A leucine flanked by two phenylalanines marks a β-strand on the target, a DUF2158 domain-containing protein from Janthinobacterium. The binder is an antibody Fv.

Target sequence: MKQFHEGDIVRVKCGGPAMTVLCIDGDYFPEEENRTAVFCVYEKDQFLFEQAYPECALDIVRYEDA

Starting Fv: VH: QVQLVQSGAEVKKPGSSVKVSCKASGGSVSNGIDSWVRQAPGQGLEWMGWIYPLRGLTNYAQKFQGRVIITADESSNTAYMELNSLKSEDTAVYYCAKKPYADQTGNIIMFLLNSDIWGQGTMVTVSS VL: DIVLTQTPLSLPVSLGDQASISCRSSQSVDDSGVPTLLHWYLQKPGQSPKLLIYKTSNRASGVPDRFSGSGSGTDFTLKISRVEAEDLGVYFCSQLSVLFRITFGAGTKLELK

Every structure and outcome here is computed, so binding is a model's forecast and not a measurement. Numbering runs sequentially along each chain. Antibody residues carry VH or VL, and all others belong to the target. Each design is compared with the working design, the best so far.

What does VH R55V do to the starting design? It is predicted to weaken binding greatly, and is dropped. VH Arg55, in CDR-H2, lies against Phe39 and Glu50 and forms a salt bridge with the latter. With short, uncharged valine, the model cannot place the antibody reliably.

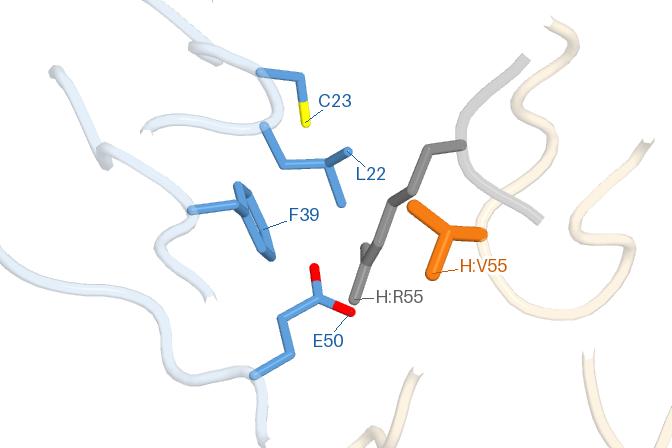
VH R55V near Phe39 and Glu50, with the old side chain gray, the new one orange and the target blue. Only one of the repeated predictions is pictured each time, with dashes for its possible hydrogen bonds; the description keeps to bonds found in a majority of the models.

How does VH R55Y fare? It ranks far lower and is discarded. Tyrosine offers a ring and a hydroxyl but no positive charge for Glu50, and no dependable pose emerges.

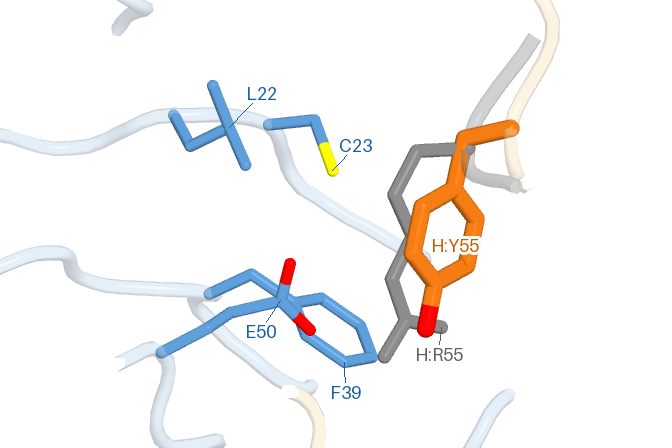
VH R55Y, laid onto the earlier pose, near Phe39 and Glu50.

And VH R55L? Predicted affinity falls steeply, so arginine stays. Leucine also leaves the complex unresolved. Since neither aliphatic nor aromatic replacements serve, arginine's charge and reach toward Glu50 probably matter.

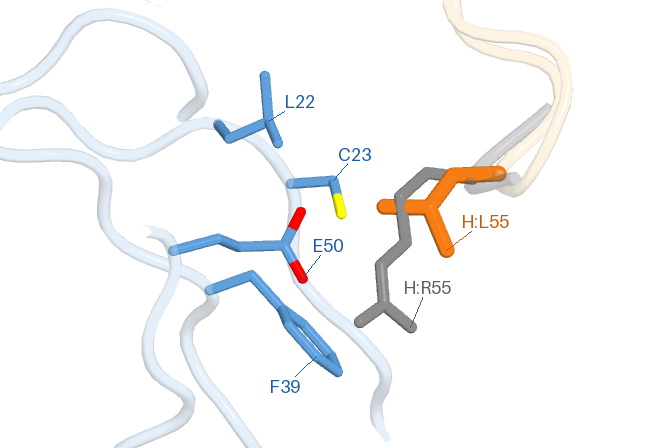
VH R55L, laid onto the earlier pose, near Phe39 and Glu50.

What comes of VH I109L/L112G in CDR-H3? The design ranks about level and is not kept. VH Ile109 only grazes Leu48 and Phe49, whereas leucine makes a backbone hydrogen bond with Glu50. Glycine gives up the packing of VH Leu112 on Phe47, and VL Asp31 gains a salt bridge with Arg62. Gains and losses may cancel.

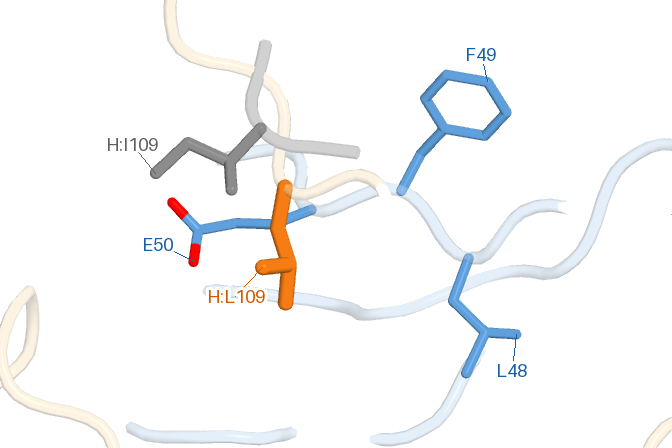
VH I109L beside Leu48, Phe49 and Glu50.

What is the effect of VL V34D in CDR-L1? It is predicted to strengthen binding and enters the working design. VL Val34 rests on Ile9, while aspartate has no lasting partner. Elsewhere, VH Ile108 meets Gln51, VL Val98 and VL Leu99 reach Thr20, and VL Leu99 leaves Gly7. The benefit may come indirectly from this resettling.

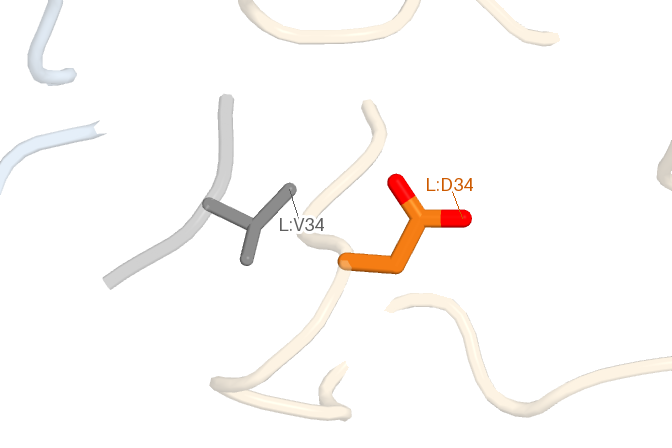
VL V34D, with the old binder laid onto the new pose and no target residue close enough to draw.

Where does VH L113S rank? It comes out far behind in the prediction and is set aside. VH Leu113 lies across Gln46, Phe47 and Leu48, and with serine the docking becomes uncertain. A small polar side chain probably cannot cover this largely nonpolar patch.

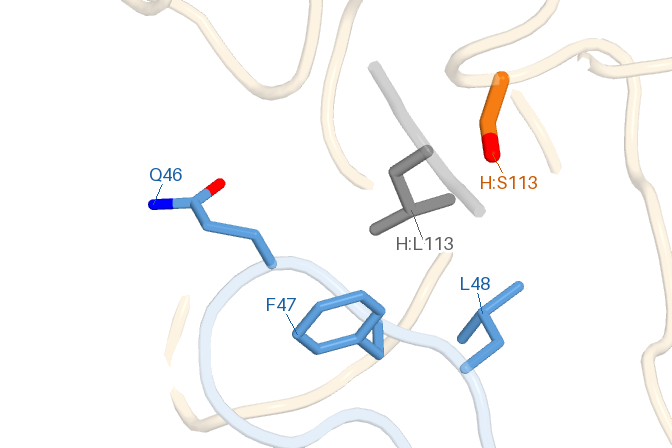
VH L113S, laid onto the earlier pose, beside Gln46, Phe47 and Leu48.

What happens with VL D31F/K55R? The pair is inferior by the score and is dropped. VL Asp31 barely reaches Asp65, while phenylalanine packs on Thr20. In CDR-L2, arginine keeps lysine's salt bridge to Glu43 and hydrogen bond to the Asp45 backbone, and adds packing on Glu43.

The pose shifts, however. VL Phe100 trades Leu48 for Leu22, and VL Leu99 loses Thr20 and Leu22. That disturbance of CDR-L3 may be the cost, though neither edit can be singled out.

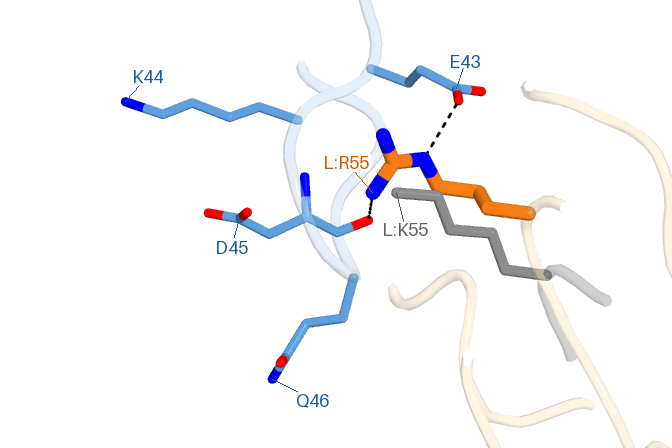
VL K55R near Glu43 and Asp45.

How does VL V98L in CDR-L3 compare? Predicted affinity rises, and the edit is carried forward. Valine packs on Thr20 alone, whereas leucine also reaches Val41 and Leu48. The longer side chain likely fills nonpolar space that valine leaves open.

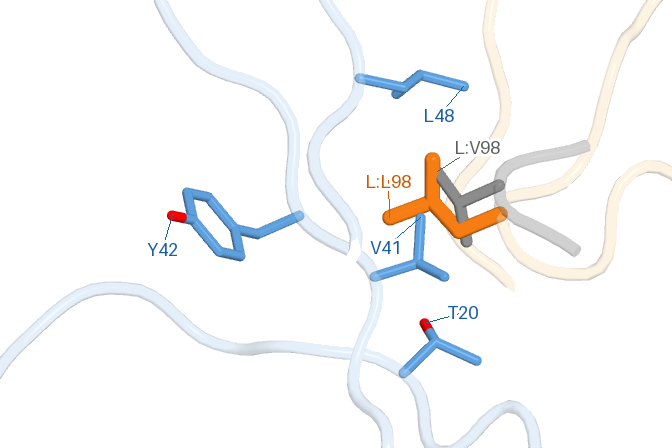
VL V98L among Thr20, Val41 and Leu48.

What about VH L113F? Predicted binding is essentially unchanged, so leucine remains. The ring covers Gln46, Phe47 and Leu48 as before and adds Glu43, but VL Leu37 loses Glu43 and VL Pro35 loses Ile9. Either large hydrophobic residue seems to suit this position.

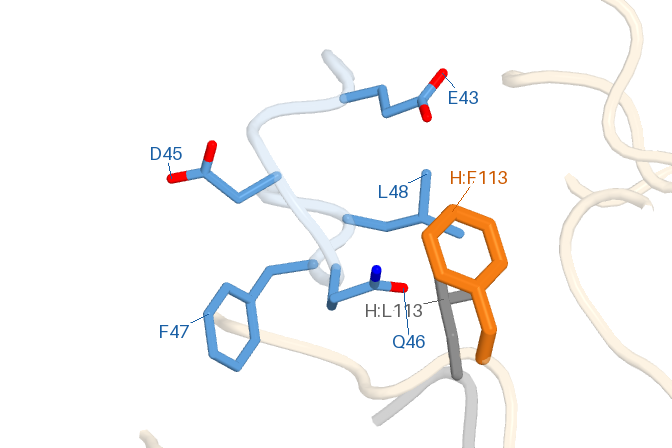
VH L113F beside Glu43, Gln46, Phe47 and Leu48.

What follows from VH I108T? It ranks higher and becomes the working design. Isoleucine only leans on Gln51, while threonine hydrogen-bonds to it, plausibly a better match for a polar amide. VH Asn107 also exchanges a hydrogen bond to the Ala52 backbone for one to Tyr28. The gain comes despite VH Phe111 losing its packing on Leu48, and VL Pro35 its packing on Ile9.

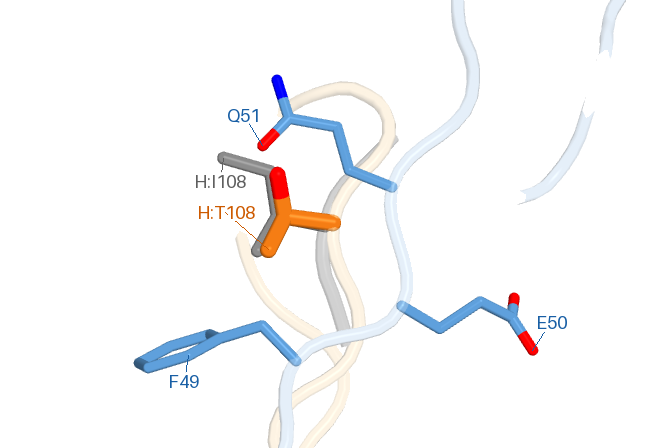
VH I108T near Phe49, Glu50 and Gln51.

What does VH L112P change? The ranking hardly moves, and the edit is not adopted. Proline sits against Phe47 as leucine does, so the loop appears to accept a compact, rigid residue here.

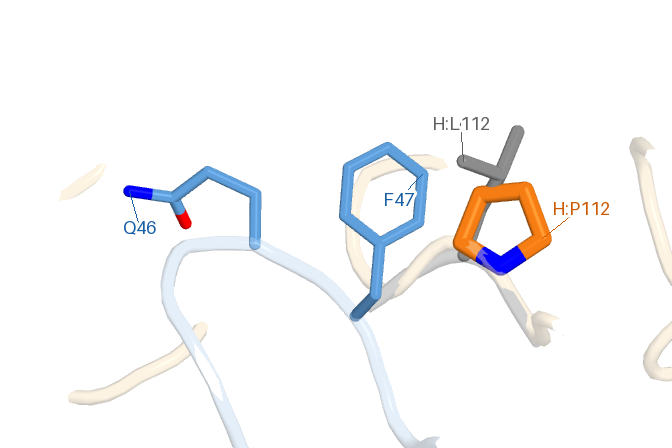
VH L112P beside Gln46 and Phe47.

How does VL L96P/L99V turn out? It is predicted to weaken binding and is left behind. VL Leu96 just brushes Leu48, and proline makes no steady contact. Valine retains the packing of VL Leu99 on Thr20 and Leu22 but not on Glu6. VL Phe100 loses Val41, while VH Leu112 gains Gln46. Shorter reach or a reshaped CDR-L3 could be responsible.

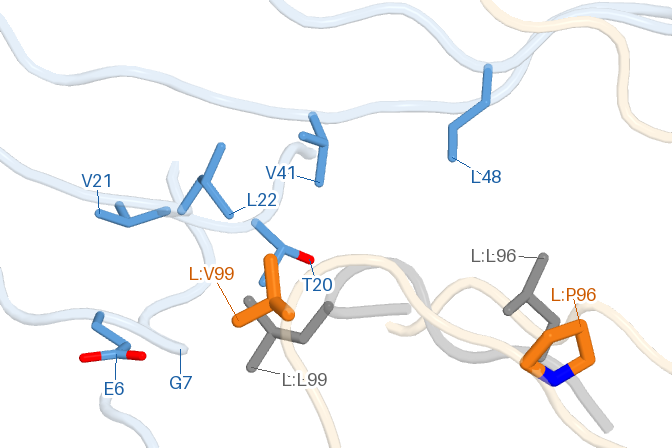
VL L96P/L99V with Glu6, Thr20, Leu22, Val41 and Leu48.

What is the result of VH F111N? Predicted affinity drops sharply, and phenylalanine stays. VH Phe111 pairs its backbone with that of Leu48. Asparagine could in principle do the same, yet no convincing complex forms. The hydrophobic side chain may help hold the loop in place for this pairing.

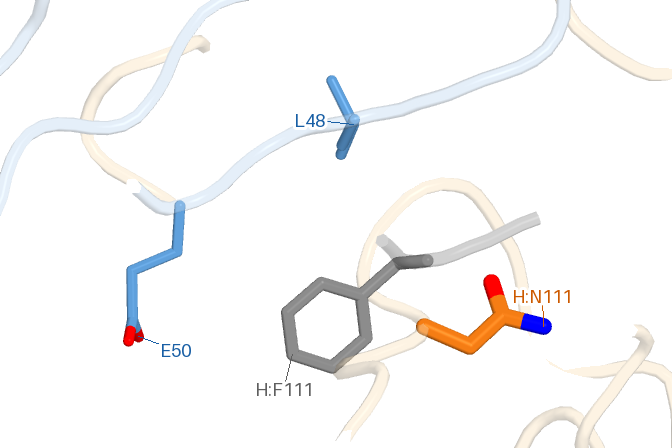
VH F111N, laid onto the earlier pose, near Leu48 and Glu50.

Where does VH L112F/VL D34A land? It ranks much lower and is discarded. Phenylalanine only skims Phe47, where leucine packs, and position 34 of VL swaps a faint contact with Arg62 for one with Ile9. VH Trp50 loses Leu22, while VH Phe111 regains Leu48. These modest changes do not explain so large a drop, and either edit could cause it.

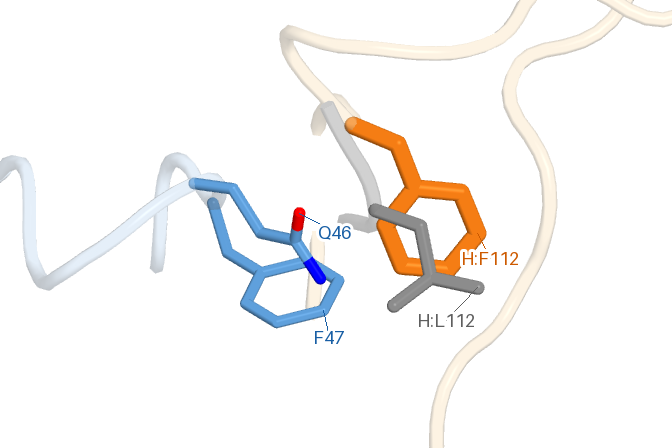
VH L112F beside Gln46 and Phe47.

And VH F111L/VL L98V? The design comes out behind in the prediction and is not kept. The VH leucine preserves the backbone bond with Leu48 and packs on it. VL Leu98, by now only lightly touching the patch around Val41 and Leu48, gives way to valine packed on Thr20. VH Trp50 loses Leu22, and VH Asn59 its hydrogen bond to Glu6. Undoing the earlier VL gain may contribute, but the edits are not separated.

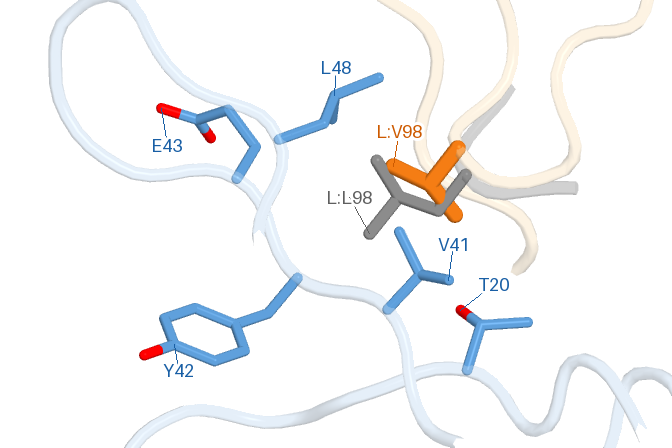
VL L98V near Thr20, Val41 and Leu48.

What does VH G106P/VL S32P bring? The pair is superior by the score, and both edits join the working design. VH Gly106 has no stable contact, whereas proline's backbone hydrogen-bonds to Tyr28. VL Ser32 is barely in touch with Ala18, whereas proline packs on Tyr63.

VH Asn107 trades its Tyr28 bond for one from its backbone to Gln51, and VH Phe111 packs on Leu48 again. VH Leu57 loses packing on Leu22, and VL Lys55 on Glu43. The prolines may stiffen their loops in useful shapes, though neither earns the credit alone.

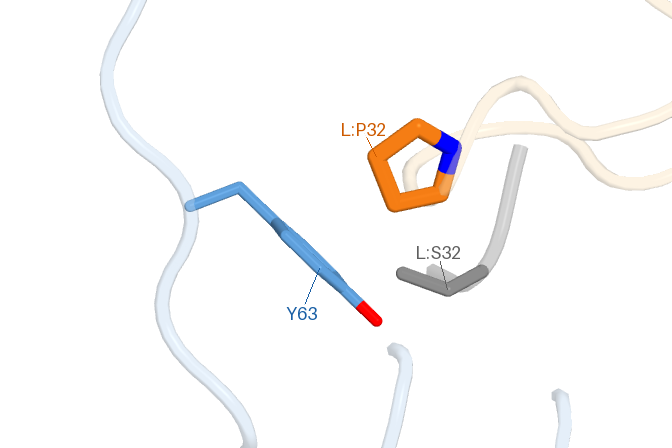
VL S32P beside Tyr63, with the old binder laid onto the new pose.

How does VH Y101F perform? Predicted affinity holds about steady, and tyrosine is retained. Neither ring engages the target consistently, so the hydroxyl seems to matter little.

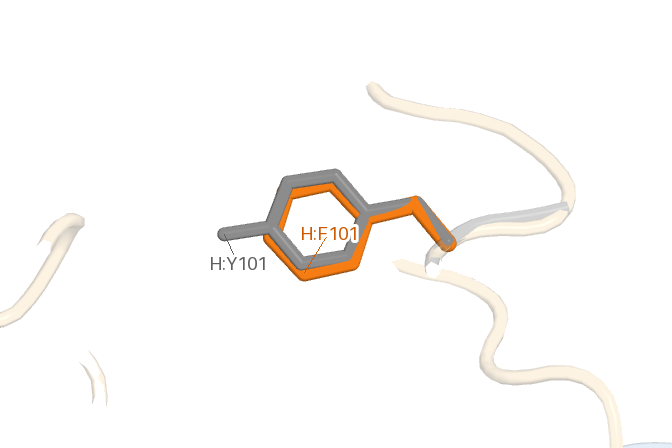
VH Y101F, with no target residue close enough to draw.

The best design overall carries VH G106P/I108T and VL S32P/V34D/V98L. It ranks far above the start, with a confidently predicted interface.

Final Fv: VH: QVQLVQSGAEVKKPGSSVKVSCKASGGSVSNGIDSWVRQAPGQGLEWMGWIYPLRGLTNYAQKFQGRVIITADESSNTAYMELNSLKSEDTAVYYCAKKPYADQTPNTIMFLLNSDIWGQGTMVTVSS VL: DIVLTQTPLSLPVSLGDQASISCRSSQSVDDPGDPTLLHWYLQKPGQSPKLLIYKTSNRASGVPDRFSGSGSGTDFTLKISRVEAEDLGVYFCSQLSLLFRITFGAGTKLELK

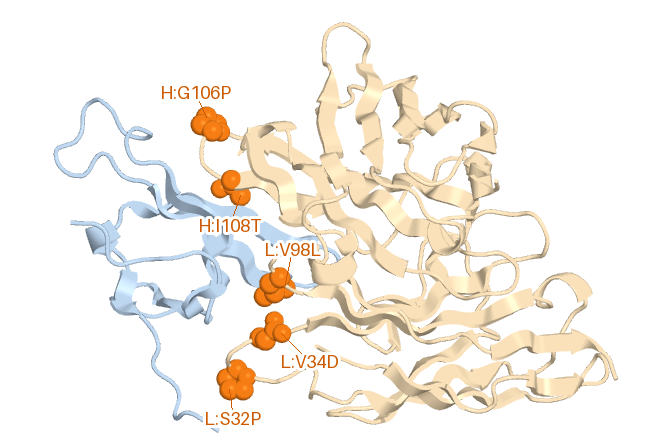
The final complex, target pale blue and binder pale orange, with side chains that differ from the start as orange spheres.

The predictions favor a CDR-H3 that runs along the target from Gln46 to Ala52, pairing backbone to backbone. It does best with large hydrophobic side chains near Leu48: phenylalanine at VH 111, and leucine or phenylalanine at VH 113. CDR-L3 covers the adjoining nonpolar surface, with leucine preferred at VL 98 near Val41, and VL Leu99 and VL Phe100 on Leu22.

Around this core, the model favors arginine at VH 55 for Glu50 and threonine at VH 108 for Gln51, while VL Lys55 pairs with Glu43. Aspartate at VL 34 helps, apparently indirectly, as do the prolines at VH 106 and VL 32 taken together. VH 112 tolerates proline.

The clearest things to avoid, by these predictions, are uncharged replacements at VH 55 and small polar residues at VH 111 or VH 113. Paired edits that loosen CDR-L3's packing also rank lower, as does VH L112F combined with VL D34A.